# A nanobody against a Burkholderiales Cro/CI family regulator

The starting design is a nanobody set against a largely helical surface of a Cro/CI family transcriptional regulator from Burkholderiales. All structures and changes in binding described here come from computation, not experiment.

Target sequence, possibly a single domain: MEKLLAYLNSLQKAPRQRFVERCNTSEAYLRKAISKGQRLGESLCIKVDRESGGAVRCEDLRPDVDWAYLRDAPLPQAMQEVAHG

Starting nanobody: QVQLVESGGGLAKPGGSLRLSCVATGTISTILLMGWYRQAPGKDRELVAEISISGSIFYADSVKGRFTISRDDAKNAVYLQMSDLKSEDTAVYYCNIIVLRDRGGLRIPEDYWGQGTRVTVSS

Predicted starting complex, target first:
Amino acid sequence: MEKLLAYLNSLQKAPRQRFVERCNTSEAYLRKAISKGQRLGESLCIKVDRESGGAVRCEDLRPDVDWAYLRDAPLPQAMQEVAHG
Amino acid sequence: QVQLVESGGGLAKPGGSLRLSCVATGTISTILLMGWYRQAPGKDRELVAEISISGSIFYADSVKGRFTISRDDAKNAVYLQMSDLKSEDTAVYYCNIIVLRDRGGLRIPEDYWGQGTRVTVSS
Repeated sequence: MEKLLAYLNSLQKAPRQRFVERCNTSEAYLRKAISKGQRLGESLCIKVDRESGGAVRCEDLRPDVDWAYLRDAPLPQAMQEVAHG
Repeated sequence: QVQLVESGGGLAKPGGSLRLSCVATGTISTILLMGWYRQAPGKDRELVAEISISGSIFYADSVKGRFTISRDDAKNAVYLQMSDLKSEDTAVYYCNIIVLRDRGGLRIPEDYWGQGTRVTVSS
């Protein structure tokens, strides 16, 4: 959470607003979670990692989740163009 | 050191088209955002369009449906296709990028700006 706080504080107001919108969250929610030590949901962790370009990693936010396994797991189907609901 | 080179500005008639290009050079790691701002005489600089590292796009309401932004990460370039140009589009257009920089063990976003390219729309 310390990296997330530093990242949020380093953005100018307008890019920060659009960053939280791309994550489908709010600055108020993120700052409250940081202040209260609340865990972020896994989906939000992924969005923060992606939208920060890896400056804030899923591992930084939820070290209790085995992200390394998910990153290294092979795709389970014949192709990457098929999405099963 | 990051340098932005803008091109594609100039004179257009109402209803015309222009394509702006901006290429970033230098020591570049991760580009989080690429975008275009504009400033007309006597007015504040305003965001026109931006495209994020994930491909998400924002347009100002005044240009929706007329302008298209795109990025080419292999070339570190951002483009603005301007169509159906209007006199109110007359401004200096600035390329802006936000790059992640390593600072004290943290990856910190930093802004870089082009020098601007003038677009004039008049009959």

Numbering runs sequentially along each chain, without an antibody scheme. In CDR2, the binder's Glu50 forms salt bridges with target Arg18 and Arg22, while its Ser54 hydrogen-bonds to target Glu51. CDR1 rests on target Tyr7 and Ser52, and CDR3 covers the target's first helix and reaches its Pro15, Gly53 and Ala55.

Every mutation is in the binder, and each mutant is compared with the parent sequence, the best design up to that point.

## Around target Arg18, Arg22 and Glu51

Q: Binder Leu33 grazes target Pro15 and Arg22, Ser56 lies against target Arg22, Leu100 against target Gly53 and Ala55, and Ile108 against target Ser10. What do L33D, S56I, L100N and I108L do together?

A: The mutant ranks better and becomes the parent sequence. Asp33 forms a salt bridge with target Arg22, against which Ile56 also packs. Asn100 hydrogen-bonds to the backbone of target Ser52, and Leu108 covers target Ala6 and Ser10, though binder Leu32 loses target Tyr7. The new polar pairings plausibly help, but no single mutation can be credited.

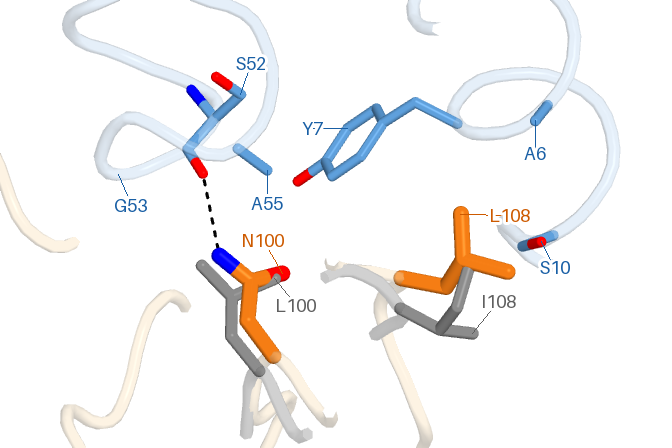
L100N and I108L near target Ala6, Ser10 and Ser52, with old side chains gray, new ones orange and target residues blue. Here and below, any dashes link polar atoms that lie close in one sampled model; the discussion ignores those that don't recur across predictions.

Q: Binder Ser54 touches target Arg50 and hydrogen-bonds to target Glu51. How does S54D fare?

A: Predicted affinity falls sharply, and no reliable binding arrangement emerges. Aspartate might seem a partner for the arginine, but it probably puts negative charge too near the glutamate.

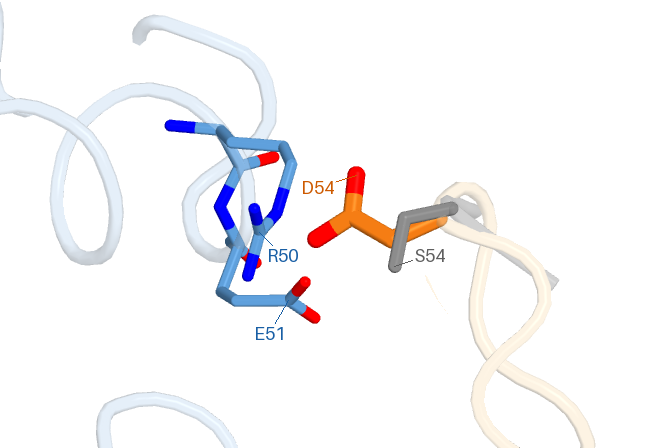
S54D overlaid on the parent pose, beside target Arg50 and Glu51.

Q: Binder Glu50 pairs with target Arg18 and Arg22, Phe58 has no steady contact, Ile98 meets target Pro15, and Pro109 sits on target Tyr7, Ser10 and Leu11. What follows from E50Y, F58Y, I98L and P109Y?

A: The mutant ranks far worse, and its placement is uncertain. Tyrosine cannot supply the glutamate's salt bridges and may be too bulky for the proline's site, though these effects cannot be separated.

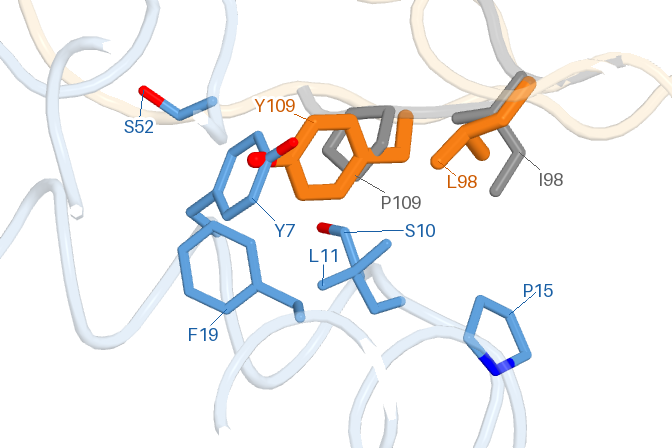
P109Y and I98L overlaid on the parent pose, near target Tyr7, Ser10, Leu11 and Pro15.

## CDR1 and the surface near target Gly53

Q: Binder Leu32 rests on target Ser52. What is the effect of L32T?

A: The modelled interaction gets much stronger, and this mutant becomes the parent sequence. Thr32 keeps the contact, and binder Thr30 now reaches target Gly53. The shorter side chain may let CDR1 settle closer to the target.

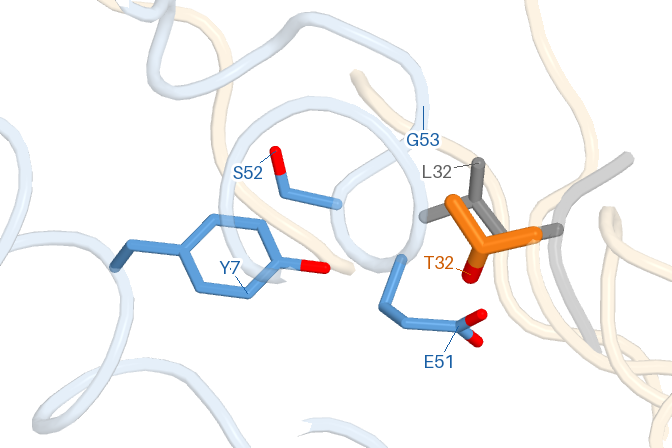
L32T beside target Tyr7, Ser52 and Gly53.

Q: Binder Ser54 still meets target Arg50 and Glu51. What happens with S54Y?

A: The mutation is predicted to be very damaging, leaving no dependable pose. An aromatic ring probably needs more room than this site offers.

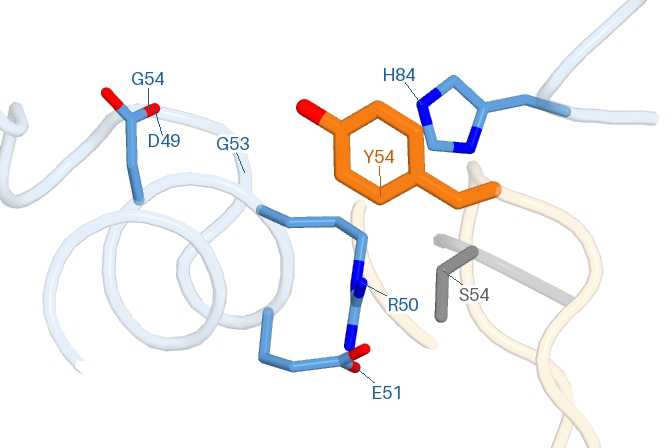
S54Y near target Arg50, Glu51 and Gly53.

Q: Binder Thr30 touches target Gly53, and Leu108 touches target Ala6. How do T30R and L108W compare with the parent sequence?

A: The mutant is expected to be a much weaker binder and cannot be placed with confidence. Both mutations put large side chains against small target residues, so either could push the surfaces apart.

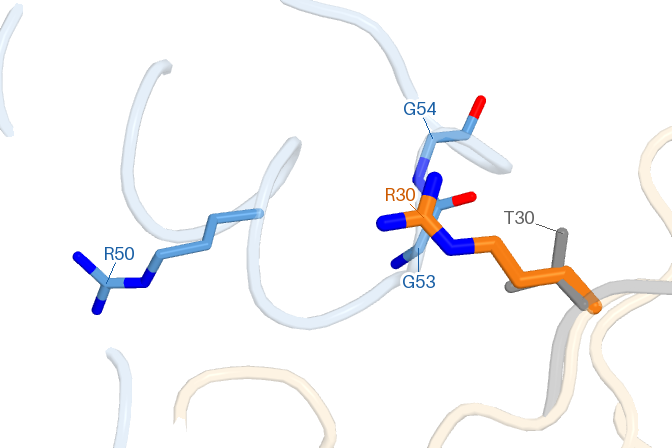
T30R overlaid on the parent pose, near target Arg50, Gly53 and Gly54.

## The CDR2 and CDR3 contacts

Q: The binder's Ser52 lies against target Arg22 and hydrogen-bonds to target Glu51. What does S52D do?

A: Predicted affinity drops steeply, with no convincing pose. Aspartate lacks serine's donor hydroxyl and would likely repel the glutamate, despite the arginine nearby.

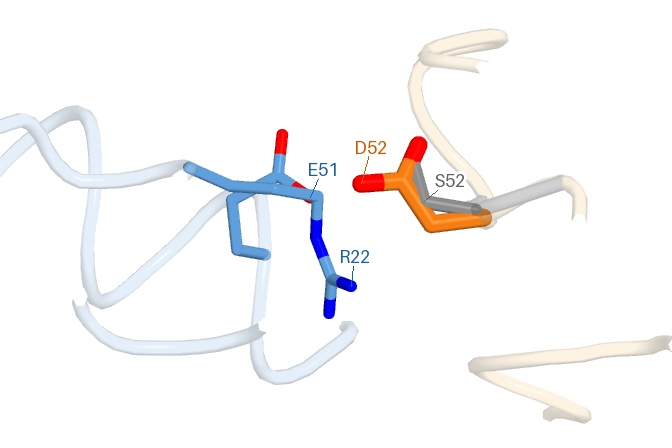
S52D overlaid on the parent pose, beside target Arg22 and Glu51.

Q: Binder Arg107 packs against target Ala55. How does R107E rank?

A: Far worse, and the complex is no longer reliably modelled. The arginine had no salt bridge to the target, so the contacts do not explain a loss this large.

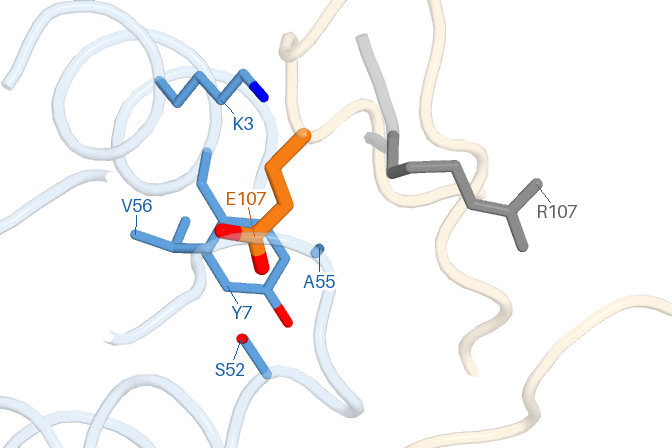
R107E overlaid on the parent pose, near target Lys3, Tyr7 and Ala55.

Q: Binder Glu50 bridges target Arg18 and Arg22, while Leu106 leans on target Lys3. What comes of E50Y with L106F?

A: The modelled interaction gets much weaker, and the pose is unresolved. Both mutants carrying E50Y fare poorly, which points to the lost salt bridges, although that mutation is never tested alone.

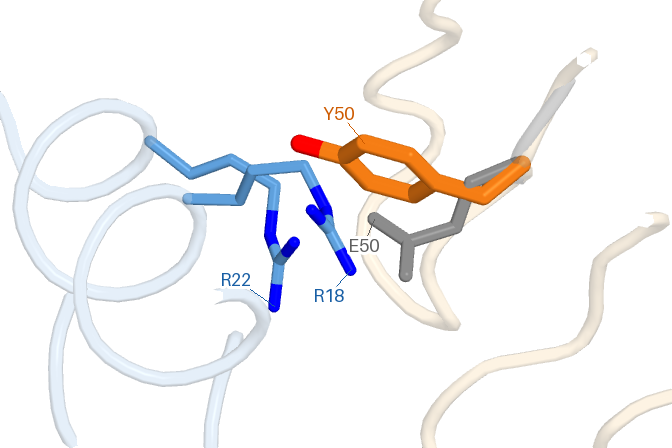
E50Y overlaid on the parent pose, beside target Arg18 and Arg22.

Q: Binder Ser54 contacts target Arg50 and Glu51, and Leu108 contacts target Ala6. What is predicted for S54P with L108V?

A: The pair is predicted to be highly damaging and gives no trustworthy arrangement. Proline may distort the CDR2 turn, or valine may fall short of the target helix.

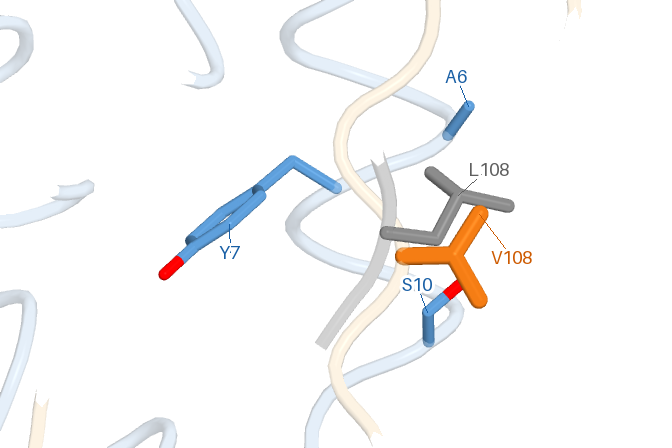
L108V overlaid on the parent pose, near target Ala6, Tyr7 and Ser10.

## Along target residues 50 to 55

Q: Binder Asn100 hydrogen-bonds to the backbone of target Ser52. What does N100P change?

A: The mutant ranks much worse. Pro100 rests on target Ala55 and binder Phe58 gains target Arg18, but the hydrogen bond disappears and binder Thr30 leaves target Gly53. The new packing apparently cannot make up for these losses, and proline may also reshape CDR3.

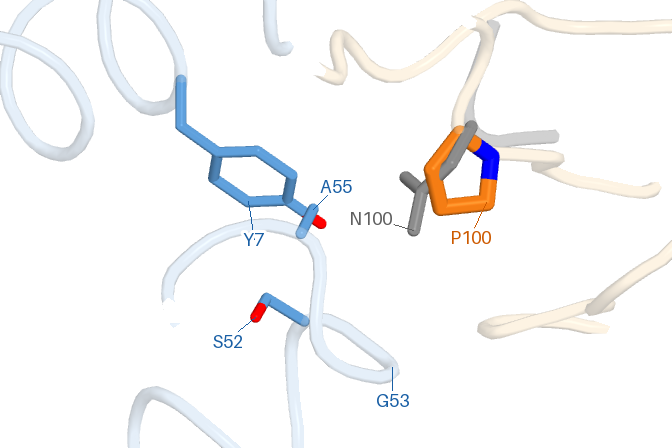
N100P near target Ser52, Gly53 and Ala55.

Q: The binder's Ser52 sits between target Arg22 and Glu51. How does S52F fare?

A: Predicted affinity falls a long way, and no clear pose is found. Phenylalanine removes the hydrogen bond and probably crowds this polar site.

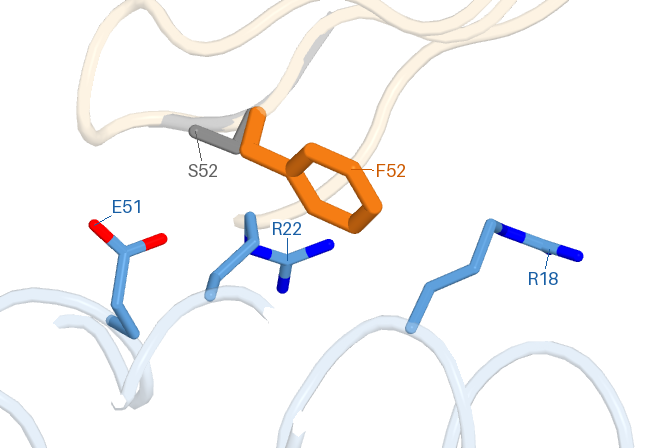
S52F overlaid on the parent pose, near target Arg18, Arg22 and Glu51.

Q: Binder Thr30 meets target Gly53, and binder Ser52 meets target Arg22 and Glu51. What about T30Q with S52Y?

A: This mutant is expected to be a far weaker binder, with an uncertain position on the target. Tyrosine has a hydroxyl, but likely holds it too far out to stand in for serine. The longer Gln30 may also contribute.

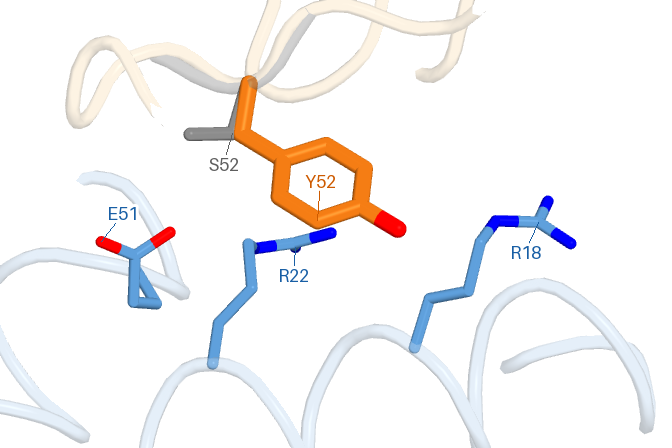
S52Y overlaid on the parent pose, near target Arg18, Arg22 and Glu51.

Q: Binder Ser54 touches target Arg50 and hydrogen-bonds to target Glu51, while Asp111 just brushes target Gln12. What do S54G and D111Q do?

A: The combination is predicted to be advantageous and becomes the parent sequence. Gly54 only grazes target Arg50 and Glu51, Gln111 lightly touches target Gln12 and Pro15, and binder Ile53 gains target Gly53. Glycine may let CDR2 sit closer, consistent with the poor showing of larger residues here, but removing the charge at binder position 111 could also matter.

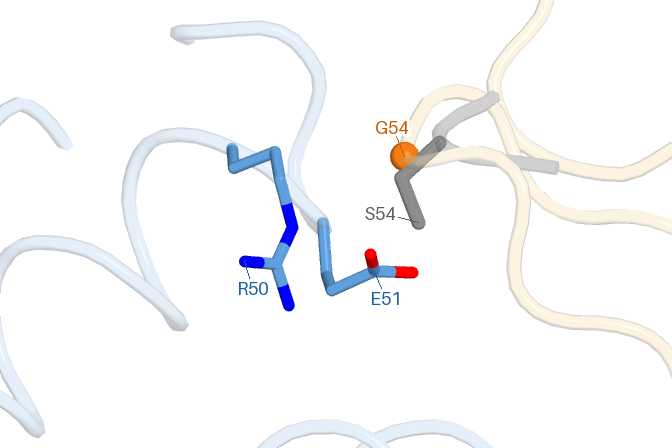
S54G beside target Arg50 and Glu51.

## The target's first helix and neighbouring contacts

Q: Binder Thr32 rests on target Ser52, binder Ser52 on target Arg22 and Glu51, and Leu108 on target Ala6 and Ser10, while Gln111 skims target Gln12 and Pro15. What results from T32S, S52A, L108R and Q111K?

A: The modelled interaction weakens greatly, and no pose is well supported. Alanine cannot hydrogen-bond to the glutamate, and added positive charge may suit this arginine-bearing face poorly. The individual effects are unknown.

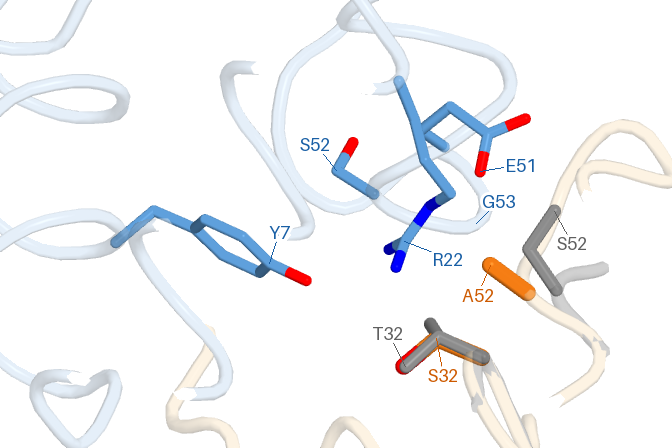
S52A and T32S overlaid on the parent pose, near target Arg22, Glu51 and Ser52.

Q: Binder Asp33 pairs with target Arg22, binder Ser52 bonds to target Glu51, Asn100 bonds to the backbone of target Ser52, and Pro109 covers target Tyr7, Ser10 and Leu11. How do D33E, S52G, N100L and P109K rank?

A: Much worse, with no credible placement. Glutamate preserves the negative charge, but the other mutations remove hydrogen-bonding groups and put lysine on a largely nonpolar patch. Any of the four could be responsible.

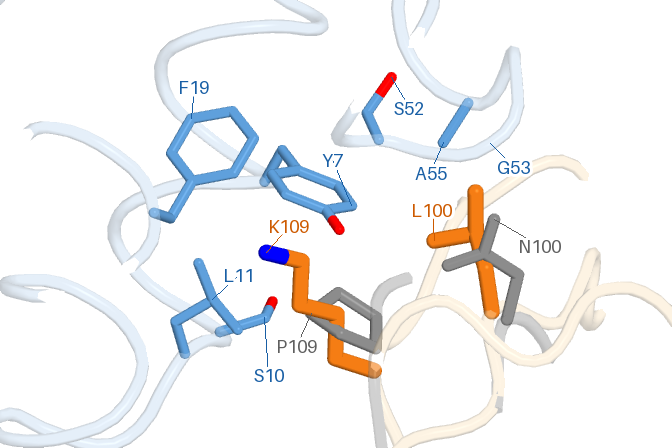
P109K and N100L overlaid on the parent pose, near target Tyr7, Leu11 and Ser52.

Q: Binder Thr30 contacts target Gly53, Ile56 target Arg22, Leu106 target Lys3, and Leu108 target Ala6 and Ser10. What is the effect of T30I, I56T, L106V and L108H?

A: Predicted affinity falls substantially. Ile30 and Thr56 keep their partners, but Val106 has no steady contact, His108 only brushes target Ser10, and binder Ile53 loses target Gly53. Binder Asn100 and Gln111 gain hydrogen bonds to the target's Gly53 backbone and Gln12, respectively. The lost packing seems to outweigh them.

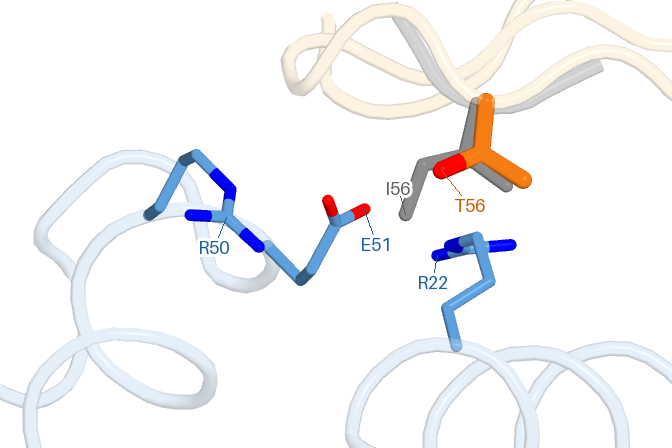
I56T near target Arg22, Arg50 and Glu51.

Q: Binder Ser52 meets target Arg22 and Glu51, Gly54 grazes target Arg50 and Glu51, Ile98 touches target Pro15, and Pro109 lies on target Tyr7, Ser10 and Leu11. What happens with S52T, G54S, I98L and P109N?

A: The mutant is expected to be a much weaker binder, and its pose is unclear. Serine at binder position 54 was compatible with earlier parents, so suspicion falls more on threonine's extra methyl, the reshaped Leu98 or the loss of proline's packing.

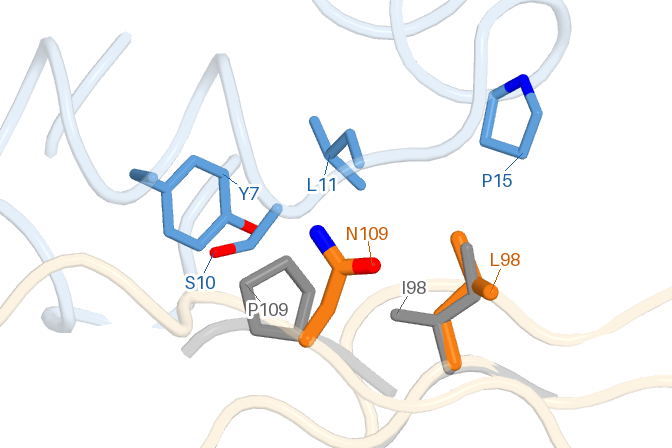
P109N and I98L overlaid on the parent pose, near target Tyr7, Ser10, Leu11 and Pro15.

## The whole interface

The best design overall carries L32T, L33D, S54G, S56I, L100N, I108L and D111Q. It ranks far better than the starting design, and its interface is predicted with confidence.

Final sequence: QVQLVESGGGLAKPGGSLRLSCVATGTISTITDMGWYRQAPGKDRELVAEISIGGIIFYADSVKGRFTISRDDAKNAVYLQMSDLKSEDTAVYYCNIIVNRDRGGLRLPEQYWGQGTRVTVSS

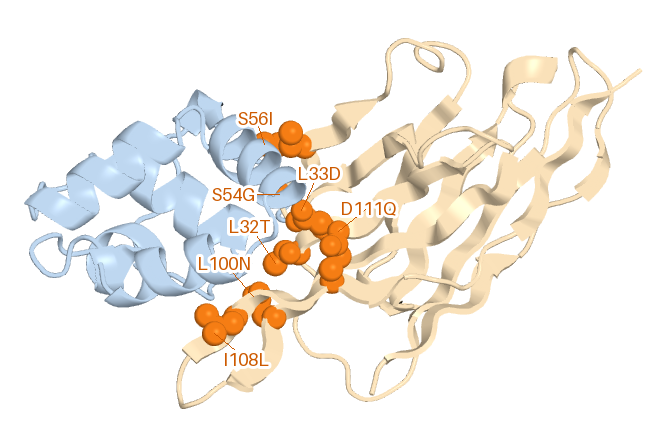
The final complex, with the target pale blue, the binder pale orange and side chains that differ from the start as orange spheres.

The predictions favor acidic partners for the target's arginines: binder Glu50 for Arg18 and Arg22, and binder Asp33 for Arg22. Around them, binder Leu47 and Ile56 supply packing, and framework Tyr37 hydrogen-bonds to target Arg18.

Along target residues 50 to 53, they favor compact side chains: threonine at binder positions 30 and 32, glycine or serine at 54, and serine at 52 to bond with target Glu51. Binder Ile53 packs alongside, while Asn100 bonds to the target backbone.

In CDR3, they favor keeping nonpolar Leu106, Leu108 and Pro109 against the target's first helix, Ile98 on target Pro15 and Arg107 on target Ala55, though of these only Arg107 is tested alone.

The clearest things to avoid, according to the predictions, are acidic or aromatic residues at binder positions 52 and 54, proline at 100 and glutamate at 107. Combined mutants also argue, less directly, against replacing binder Glu50 or Pro109 or adding bulk at 30 and 108.